Side-chain chemistry of a minibinder against a bacterial solute-binding protein

The target, a bacterial solute-binding protein family 3/N-terminal domain-containing protein, has the sequence: MLKTKLNTLTSAVLLFPLLVSNAYTNEIRLHIPTLSEDPQHHVFFHNLLEQAIIEAGYTPKLIIADDLPQRRIVKYLEVGRLSIFWLIESEERNKKFIPIDVGITNGLIGKRILLIKKGDQYLYNDVKNLEDFRNLNLVGGFGEKWFEAKIWKKNNLLVHEHSGRWELIFKMLGKGRQYDYFALGINAVLDSAKQHPELDVEQKLALIYDRDFRFYLSKTGVNAGAKYKEELHQILTKAKKSGLIERQVEKYWGDDFRKLNYSERVKIHLKTPQ

The starting binder, 69 residues long, is: MSRDRDRDRDRRRFRRQLEDFLDYFLSSSSDSSSSSRRRLRSSLFWFFFQMDLSDDQLEVLFEVFFGDD

Predicted structure:
Amino acid sequence: MLKTKLNTLTSAVLLFPLLVSNAYTNEIRLHIPTLSEDPQHHVFFHNLLEQAIIEAGYTPKLIIADDLPQRRIVKYLEVGRLSIFWLIESEERNKKFIPIDVGITNGLIGKRILLIKKGDQYLYNDVKNLEDFRNLNLVGGFGEKWFEAKIWKKNNLLVHEHSGRWELIFKMLGKGRQYDYFALGINAVLDSAKQHPELDVEQKLALIYDRDFRFYLSKTGVNAGAKYKEELHQILTKAKKSGLIERQVEKYWGDDFRKLNYSERVKIHLKTPQ
Amino acid sequence: MSRDRDRDRDRRRFRRQLEDFLDYFLSSSSDSSSSSRRRLRSSLFWFFFQMDLSDDQLEVLFEVFFGDD
């Protein structure tokens, strides 16, 4: 008699197989990559997924794909050597892969803070909404064809798209030429300001557009994640409803939000193109 | 054939822009400590990773950041 079973009233042999079967059927096995140059961010996605699986009553088995070159992650997801990866949602990815249609960073990546020329804060102090911001007639700096430039244009905000070398955006911003500000994510804006003492973090505003990561499952292949499609949808939906996603974002980025006084900022919502 | 040539040109342009941006941002920093540069490099990876990159552009991003793996 090897294993315990949930029902112990029958013979010892019969009691043990049921417990082993239940433990095995609750396992979710997923081949997942790490990102060695982004340890703080990939750990967030790993921990979120693992905790979401646990909270839903399953046993996670995340198998790290150390044998696969990281530069080919999307290819390995396509052929199903990887089960799962996190990517920004897009129509193309929704066709190639199976999306778990739950935003997994609580919209973090769409929360933008302005980097501005030192001394310019007074320009922003009276802005209360998008119309006020638009009426400032200030110019956002972007690289040519950057996605955020499309968002700005959709909202009738002024852009200057720099052709060629993107680093000139920061140089021109510091000199107060062609660009008045550069929008950065919550986690990057403080570090950028430290690196560029001629610039300031704008103190009053947050510009918000609708972007998030999704977990994507491989459709076919030896380690295809598709077999867990229904379970993972329920798991992540429950994680959203329970507040797990919000708590994990707080754990990893809460200090940045507090340093930026994010809760007190005026929230300017932008329309997001598809 | 011209589609393949256009794809290769676009990939090379994107790579050059990425590499030049990283070199400028990391080398012009007043804080030259290796831990600060690593944090900033990671933040810039995150910045580009969240953009609406094509799969070709995403592959280039990963090659630039993980090419020695």

Three binder helices cover the site. The first lies along the target's Trp166 and Phe170, the second reaches aromatic residues including Phe85, Trp86 and Phe213, and the third runs past Arg71 and Val74. Below, target residues take three-letter names and binder residues are spelled out. All structures and outcomes are computed predictions, untested by experiment. Each mutant is built on and compared with the baseline, the best design so far.

The first mutant changes aspartate 52 to isoleucine and phenylalanine 66 to methionine. The aspartate pairs with Arg211 and touches Phe147, while the ring rests on Leu35, Glu37 and Gln70. The result is a predicted loss. Methionine keeps Leu35 and Gln70, but isoleucine cannot form the salt bridge, a plausible cost.

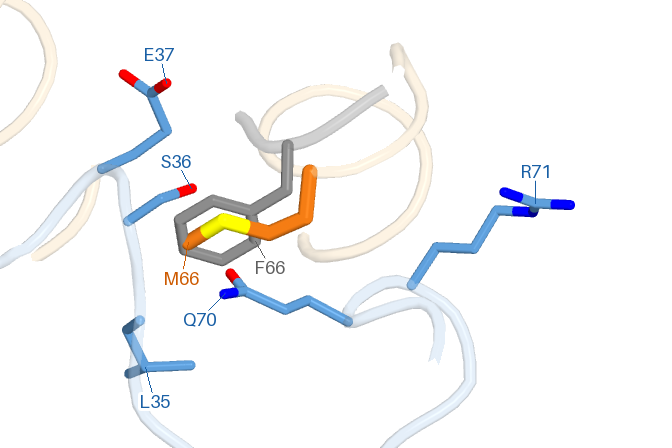
Phenylalanine 66 to methionine near Leu35, Glu37 and Gln70, with the old side chain gray, the new one orange and target residues blue. Each close-up shows one of several predicted models, with close polar atoms joined by dashes; the description keeps to bonds found in a majority of the models.

Another combines phenylalanine 21 to histidine, aspartate 31 to leucine, phenylalanine 45 to asparagine and phenylalanine 49 to tryptophan. The aspartate has no stable partner; the rings meet, respectively, Trp166 and Phe170, Leu35 and Asp38, and Phe85, Trp86, Leu87 and Phe213. This mutant ranks far lower. Histidine loses Phe170, asparagine loses Leu35, and tryptophan keeps only Phe213 while reaching His41. Disrupted nonpolar packing is the likely cause.

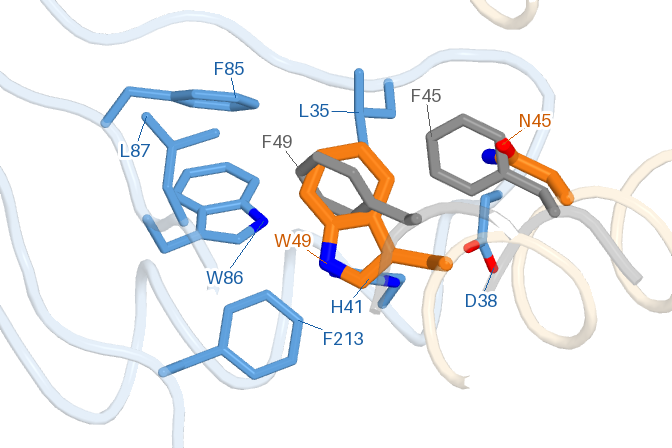
Phenylalanine 49 to tryptophan and phenylalanine 45 to asparagine, with Leu35, Phe85, Trp86 and Phe213.

Arginine 13 to histidine, serine 42 to methionine, phenylalanine 49 to asparagine and aspartate 52 to proline replace residues that engage Glu144, Asp38, the Phe85 cluster and Arg211, respectively. The predicted effect is negative. Both salt bridges vanish, methionine meets His41, and asparagine leaves the cluster for Ile88 and Arg93. Its new hydrogen bonds apparently cannot offset these losses.

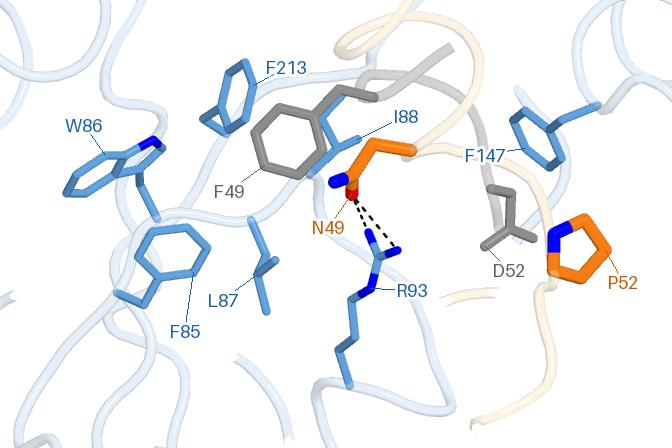
Phenylalanine 49 to asparagine and aspartate 52 to proline, with Phe85, Ile88, Arg93 and Phe147.

Aspartate 55 to valine comes with phenylalanine 65 to methionine. The aspartate pairs with Arg93 and Lys96 but lies near Glu78 and Glu92; the ring grazes Glu37. The ranking is essentially unchanged, and the baseline stays. Valine contacts Glu92 and Lys96, so removing attraction and repulsion together may roughly balance.

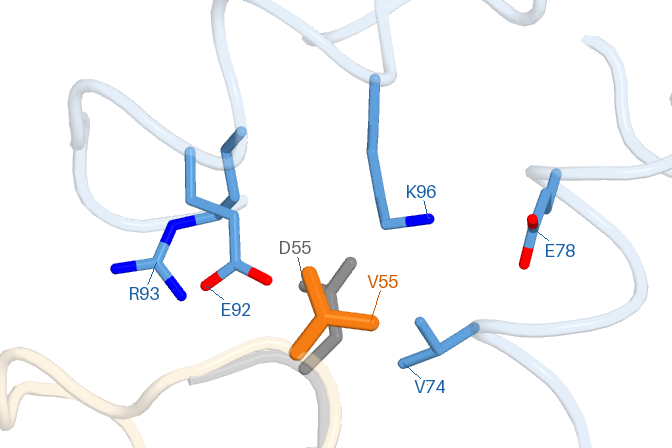
Aspartate 55 to valine among Glu78, Glu92, Arg93 and Lys96.

Phenylalanine 48 to arginine alters a ring lying on Trp166, while glutamate 59 to glutamine alters a residue just reaching Arg71. The pair is predicted to bind worse. Glutamine settles against Arg71, arginine turns to Trp146, and first-helix contacts with Trp166 also disappear, suggesting that phenylalanine 48 supports a shared nonpolar cluster.

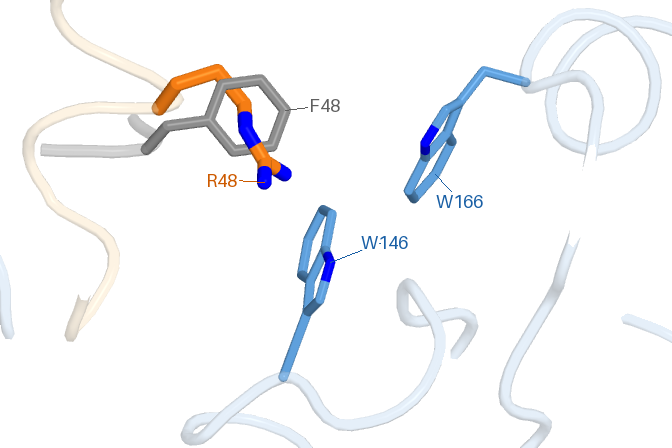
Phenylalanine 48 to arginine beside Trp146 and Trp166.

Phenylalanine 21 to valine and tyrosine 24 to isoleucine shrink side chains touching Trp166 and Phe170, and Glu167, respectively. The predicted effect is neutral, and neither is retained. Valine keeps Trp166 and isoleucine keeps Glu167, so contact between position 21 and Phe170 seems dispensable here.

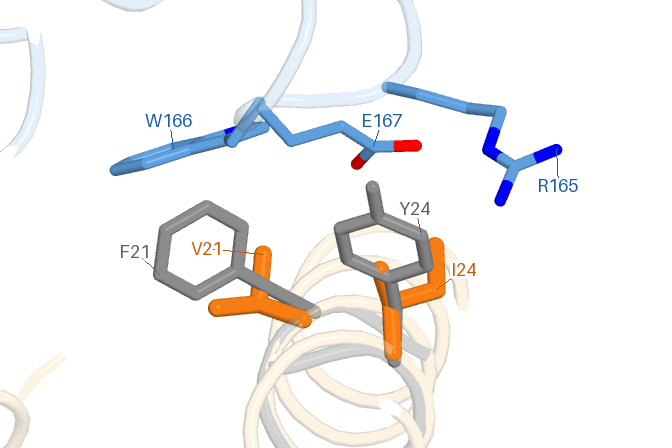
Tyrosine 24 to isoleucine and phenylalanine 21 to valine near Trp166 and Glu167, with the old binder laid onto the new pose.

The next mutant changes phenylalanine 25 to methionine and glycine 67 to threonine. The ring lies against Phe170 and His196, and the glycine skims Arg71. It ranks higher and becomes the baseline. Methionine only brushes Gln195, threonine has no lasting contact, and arginine 13 loses its salt bridge, so the contacts do not explain the gain.

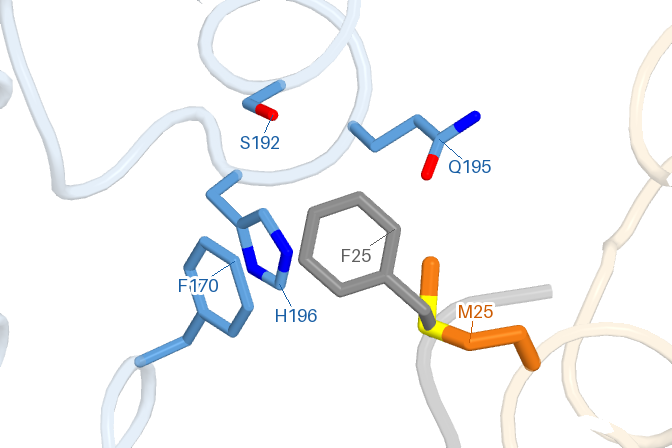
Phenylalanine 25 to methionine near Phe170, Gln195 and His196.

Serine 42 to aspartate and phenylalanine 45 to histidine remove a hydrogen bond donor to the Glu37 backbone and a ring against Leu35 and Asp38. A large predicted loss follows. Both new residues contact His41 instead. An added negative charge near Glu37 and Asp38 may be unfavorable, and once again a more polar residue at 45 abandons Leu35.

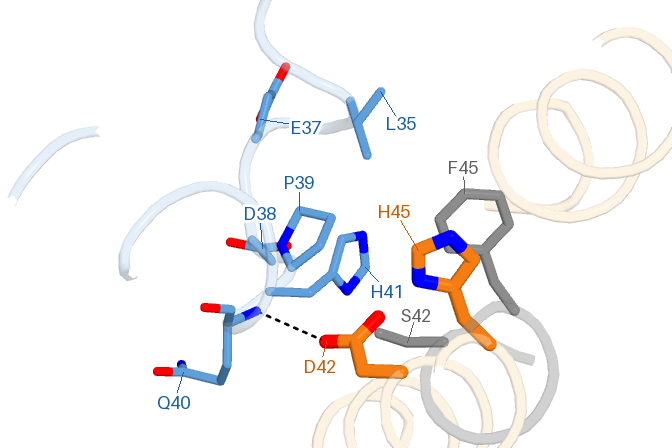
Serine 42 to aspartate and phenylalanine 45 to histidine, with Leu35, Glu37, Asp38 and His41.

Glutamine 17 to tryptophan is paired with leucine 40 to tyrosine. The glutamine touches Trp166 and hydrogen-bonds to the backbone of Ser163 and Gly164; the leucine scarcely reaches Gln195. The mutations are predicted to destabilize the complex. Tryptophan adds Trp146 and tyrosine bonds to His196, but the backbone bonds go, and phenylalanine 14 and leucine 18 lose Trp166, perhaps through crowding.

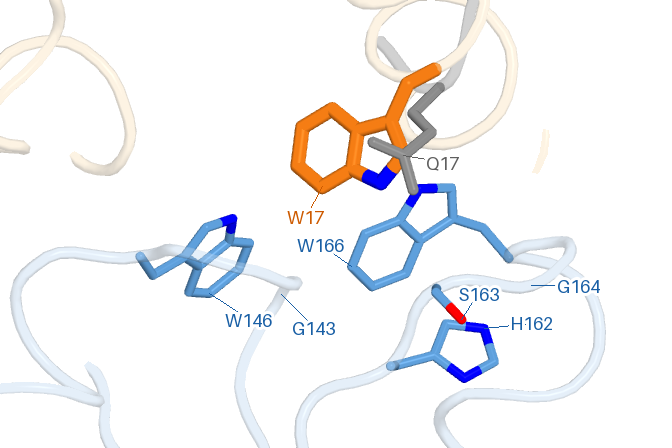
Glutamine 17 to tryptophan near Trp146, Ser163, Gly164 and Trp166.

A broader mutant combines arginine 41 to lysine, phenylalanine 47 to glutamine, phenylalanine 62 to isoleucine and glutamate 63 to aspartate. The arginine pairs with Glu37, ring 47 meets Phe182 and Leu184, ring 62 meets Leu35, Arg71, Ile73 and Phe85, and the glutamate grazes Arg71. It is predicted to bind better, and all four mutations enter the baseline. Lysine loses the salt bridge, glutamine hydrogen-bonds to Arg112, and isoleucine and aspartate both touch Arg71. The binder shifts, bringing tyrosine 24 and methionine 25 onto Phe170. This reseating may explain the gain, though no single mutation can be credited.

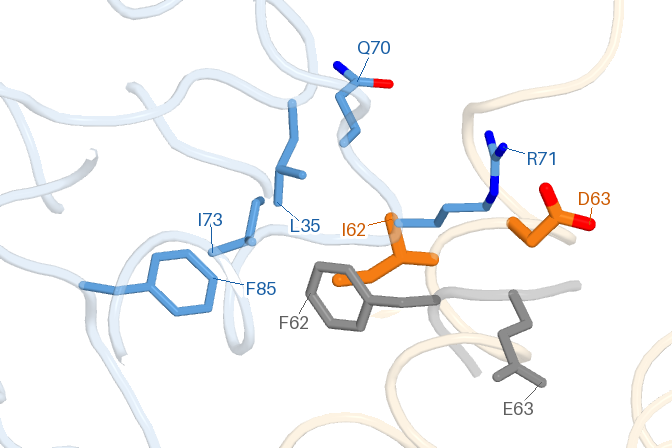
Phenylalanine 62 to isoleucine and glutamate 63 to aspartate, with Gln70, Arg71, Ile73 and Phe85.

Arginine 13 to lysine affects a residue now without a partner, and phenylalanine 21 to leucine affects the ring on Trp166 and Phe170. The mutant ranks lower. Leucine keeps both contacts and adds Glu167, but the backbone of methionine 25 loses its bond to His196. Since valine was tolerated earlier, ring loss alone is an unconvincing explanation.

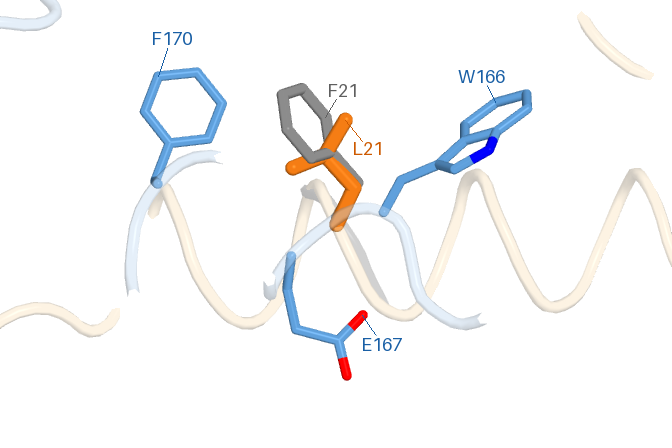
Phenylalanine 21 to leucine beside Trp166, Glu167 and Phe170.

Aspartate 20 to serine and phenylalanine 21 to methionine accompany two reversions, glutamine 47 to phenylalanine and isoleucine 62 to phenylalanine. The outgoing residues sit, respectively, by Glu167, Trp166 and Phe170, Arg112, and Gln70 and Arg71. The predicted effect is negative. Serine replaces charge repulsion with a hydrogen bond, and the restored rings regain Phe182 and Phe85. However, the Arg112 and His196 bonds go and tyrosine 24 leaves Phe170, which may outweigh the added packing.

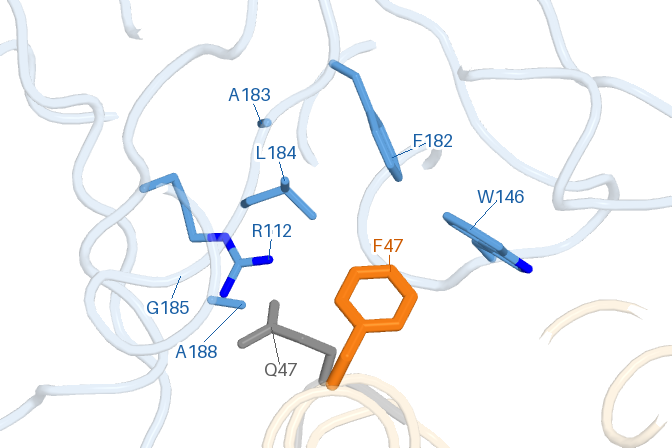
Glutamine 47 to phenylalanine among Arg112, Trp146, Phe182 and Leu184.

Arginine 13 to lysine, still at a position without contacts, is also tried with leucine 40 to valine. The leucine now rests on Asp191, Ser192 and Gln195. This gives a predicted loss. Valine, barely reaching Gln195, seems too short, and the His196 bond breaks again. The lysine, shared with an earlier lower-ranking mutant, may also contribute.

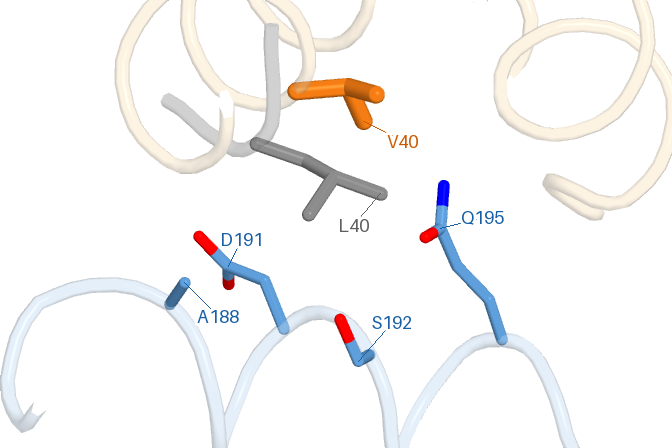
Leucine 40 to valine near Asp191, Ser192 and Gln195.

Another mutant carries aspartate 20 to glycine, methionine 25 to glutamine, serine 43 to asparagine and phenylalanine 66 to arginine. The originals lie, respectively, by Glu167, Phe170 and His196, Ala188, and Leu35, Ser36 and His41. It is predicted to bind worse. Glutamine bonds to His196 and asparagine to Asn187 and Asp191, but arginine gives up the ring's packing, and glycine may weaken the first helix.

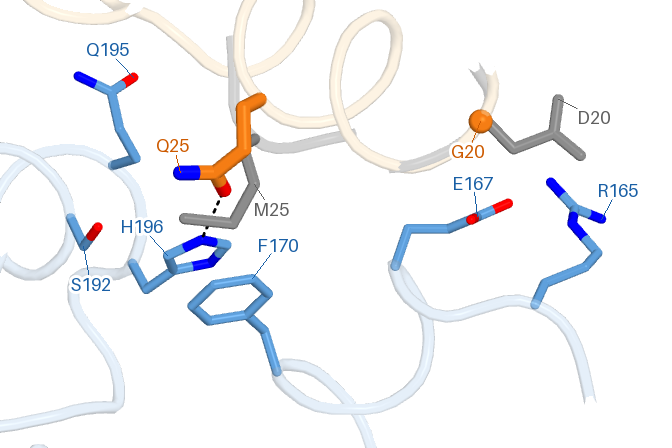
Methionine 25 to glutamine and aspartate 20 to glycine, with Glu167, Phe170 and His196.

Serine 28 to leucine enlarges a residue brushing Gln195 and His196, while phenylalanine 48 to leucine trims a partner of Trp166. The combination ranks lower. Both leucines pack against those partners, yet tyrosine 24 loses Phe170 and His196, and methionine 25 loses its backbone bond. The added bulk may displace the end of the first helix.

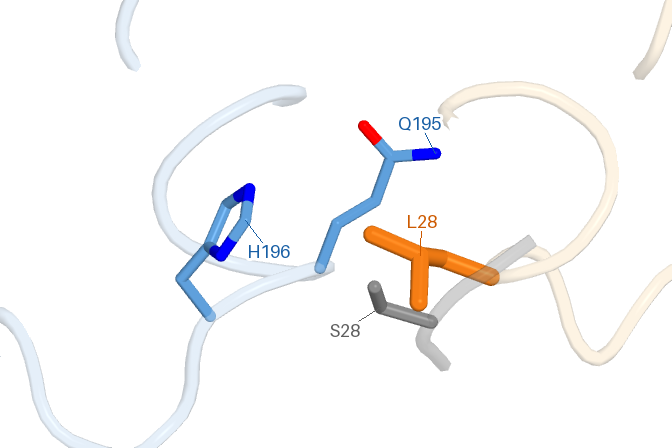
Serine 28 to leucine beside Gln195 and His196.

Arginine 39 to asparagine and glutamate 59 to aspartate alter residues forming salt bridges with Asp191 and Arg72, respectively. They are predicted to destabilize the complex markedly. Asparagine merely skims Gln40, and aspartate, despite keeping the charge, contacts Arg71 instead of Arg72. Losing both bridges is the probable cause, suggesting that reach matters as well as charge.

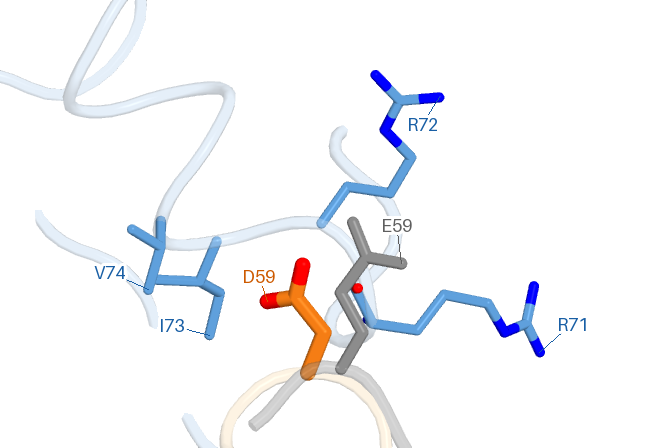
Glutamate 59 to aspartate near Arg71 and Arg72.

The best design ranks higher than the start and has a confidently predicted interface. It carries methionine 25, lysine 41, glutamine 47, isoleucine 62, aspartate 63 and threonine 67: MSRDRDRDRDRRRFRRQLEDFLDYMLSSSSDSSSSSRRRLKSSLFWQFFQMDLSDDQLEVLIDVFFTDD

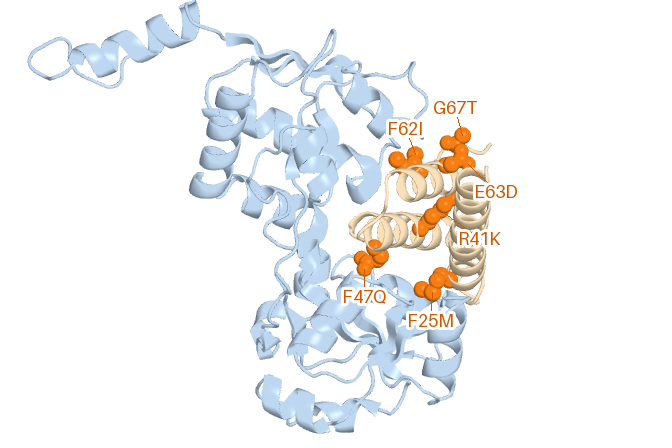
The final complex, with the target pale blue, the binder pale orange and side chains that differ from the start as orange spheres.

Because every mutant combines mutations, preferences at single positions remain inferences. The predictions favor keeping phenylalanines at binder positions 45 and 66 against Leu35, at 48 against Trp166, and at 49 against Phe85, Trp86 and Phe213. Tryptophan 46, never varied, packs against Phe213 and Trp253. Trp166 also draws nonpolar side chains at 14, 18 and 21, while tyrosine 24, methionine 25 and leucine 40 cover the surface from Phe170 to His196.

Around this packing, the predictions favor well-placed polar partners: glutamine 17 for the Gly164 backbone, glutamine 47 for Arg112, arginine 39 for Asp191, aspartate 52 for Arg211 and glutamate 59 for Arg72. They argue against polar replacements at 45, 48, 49 and 66, an acid at 42, extra bulk at 17 or 28, and shortening the salt-bridging side chains at 39 and 59.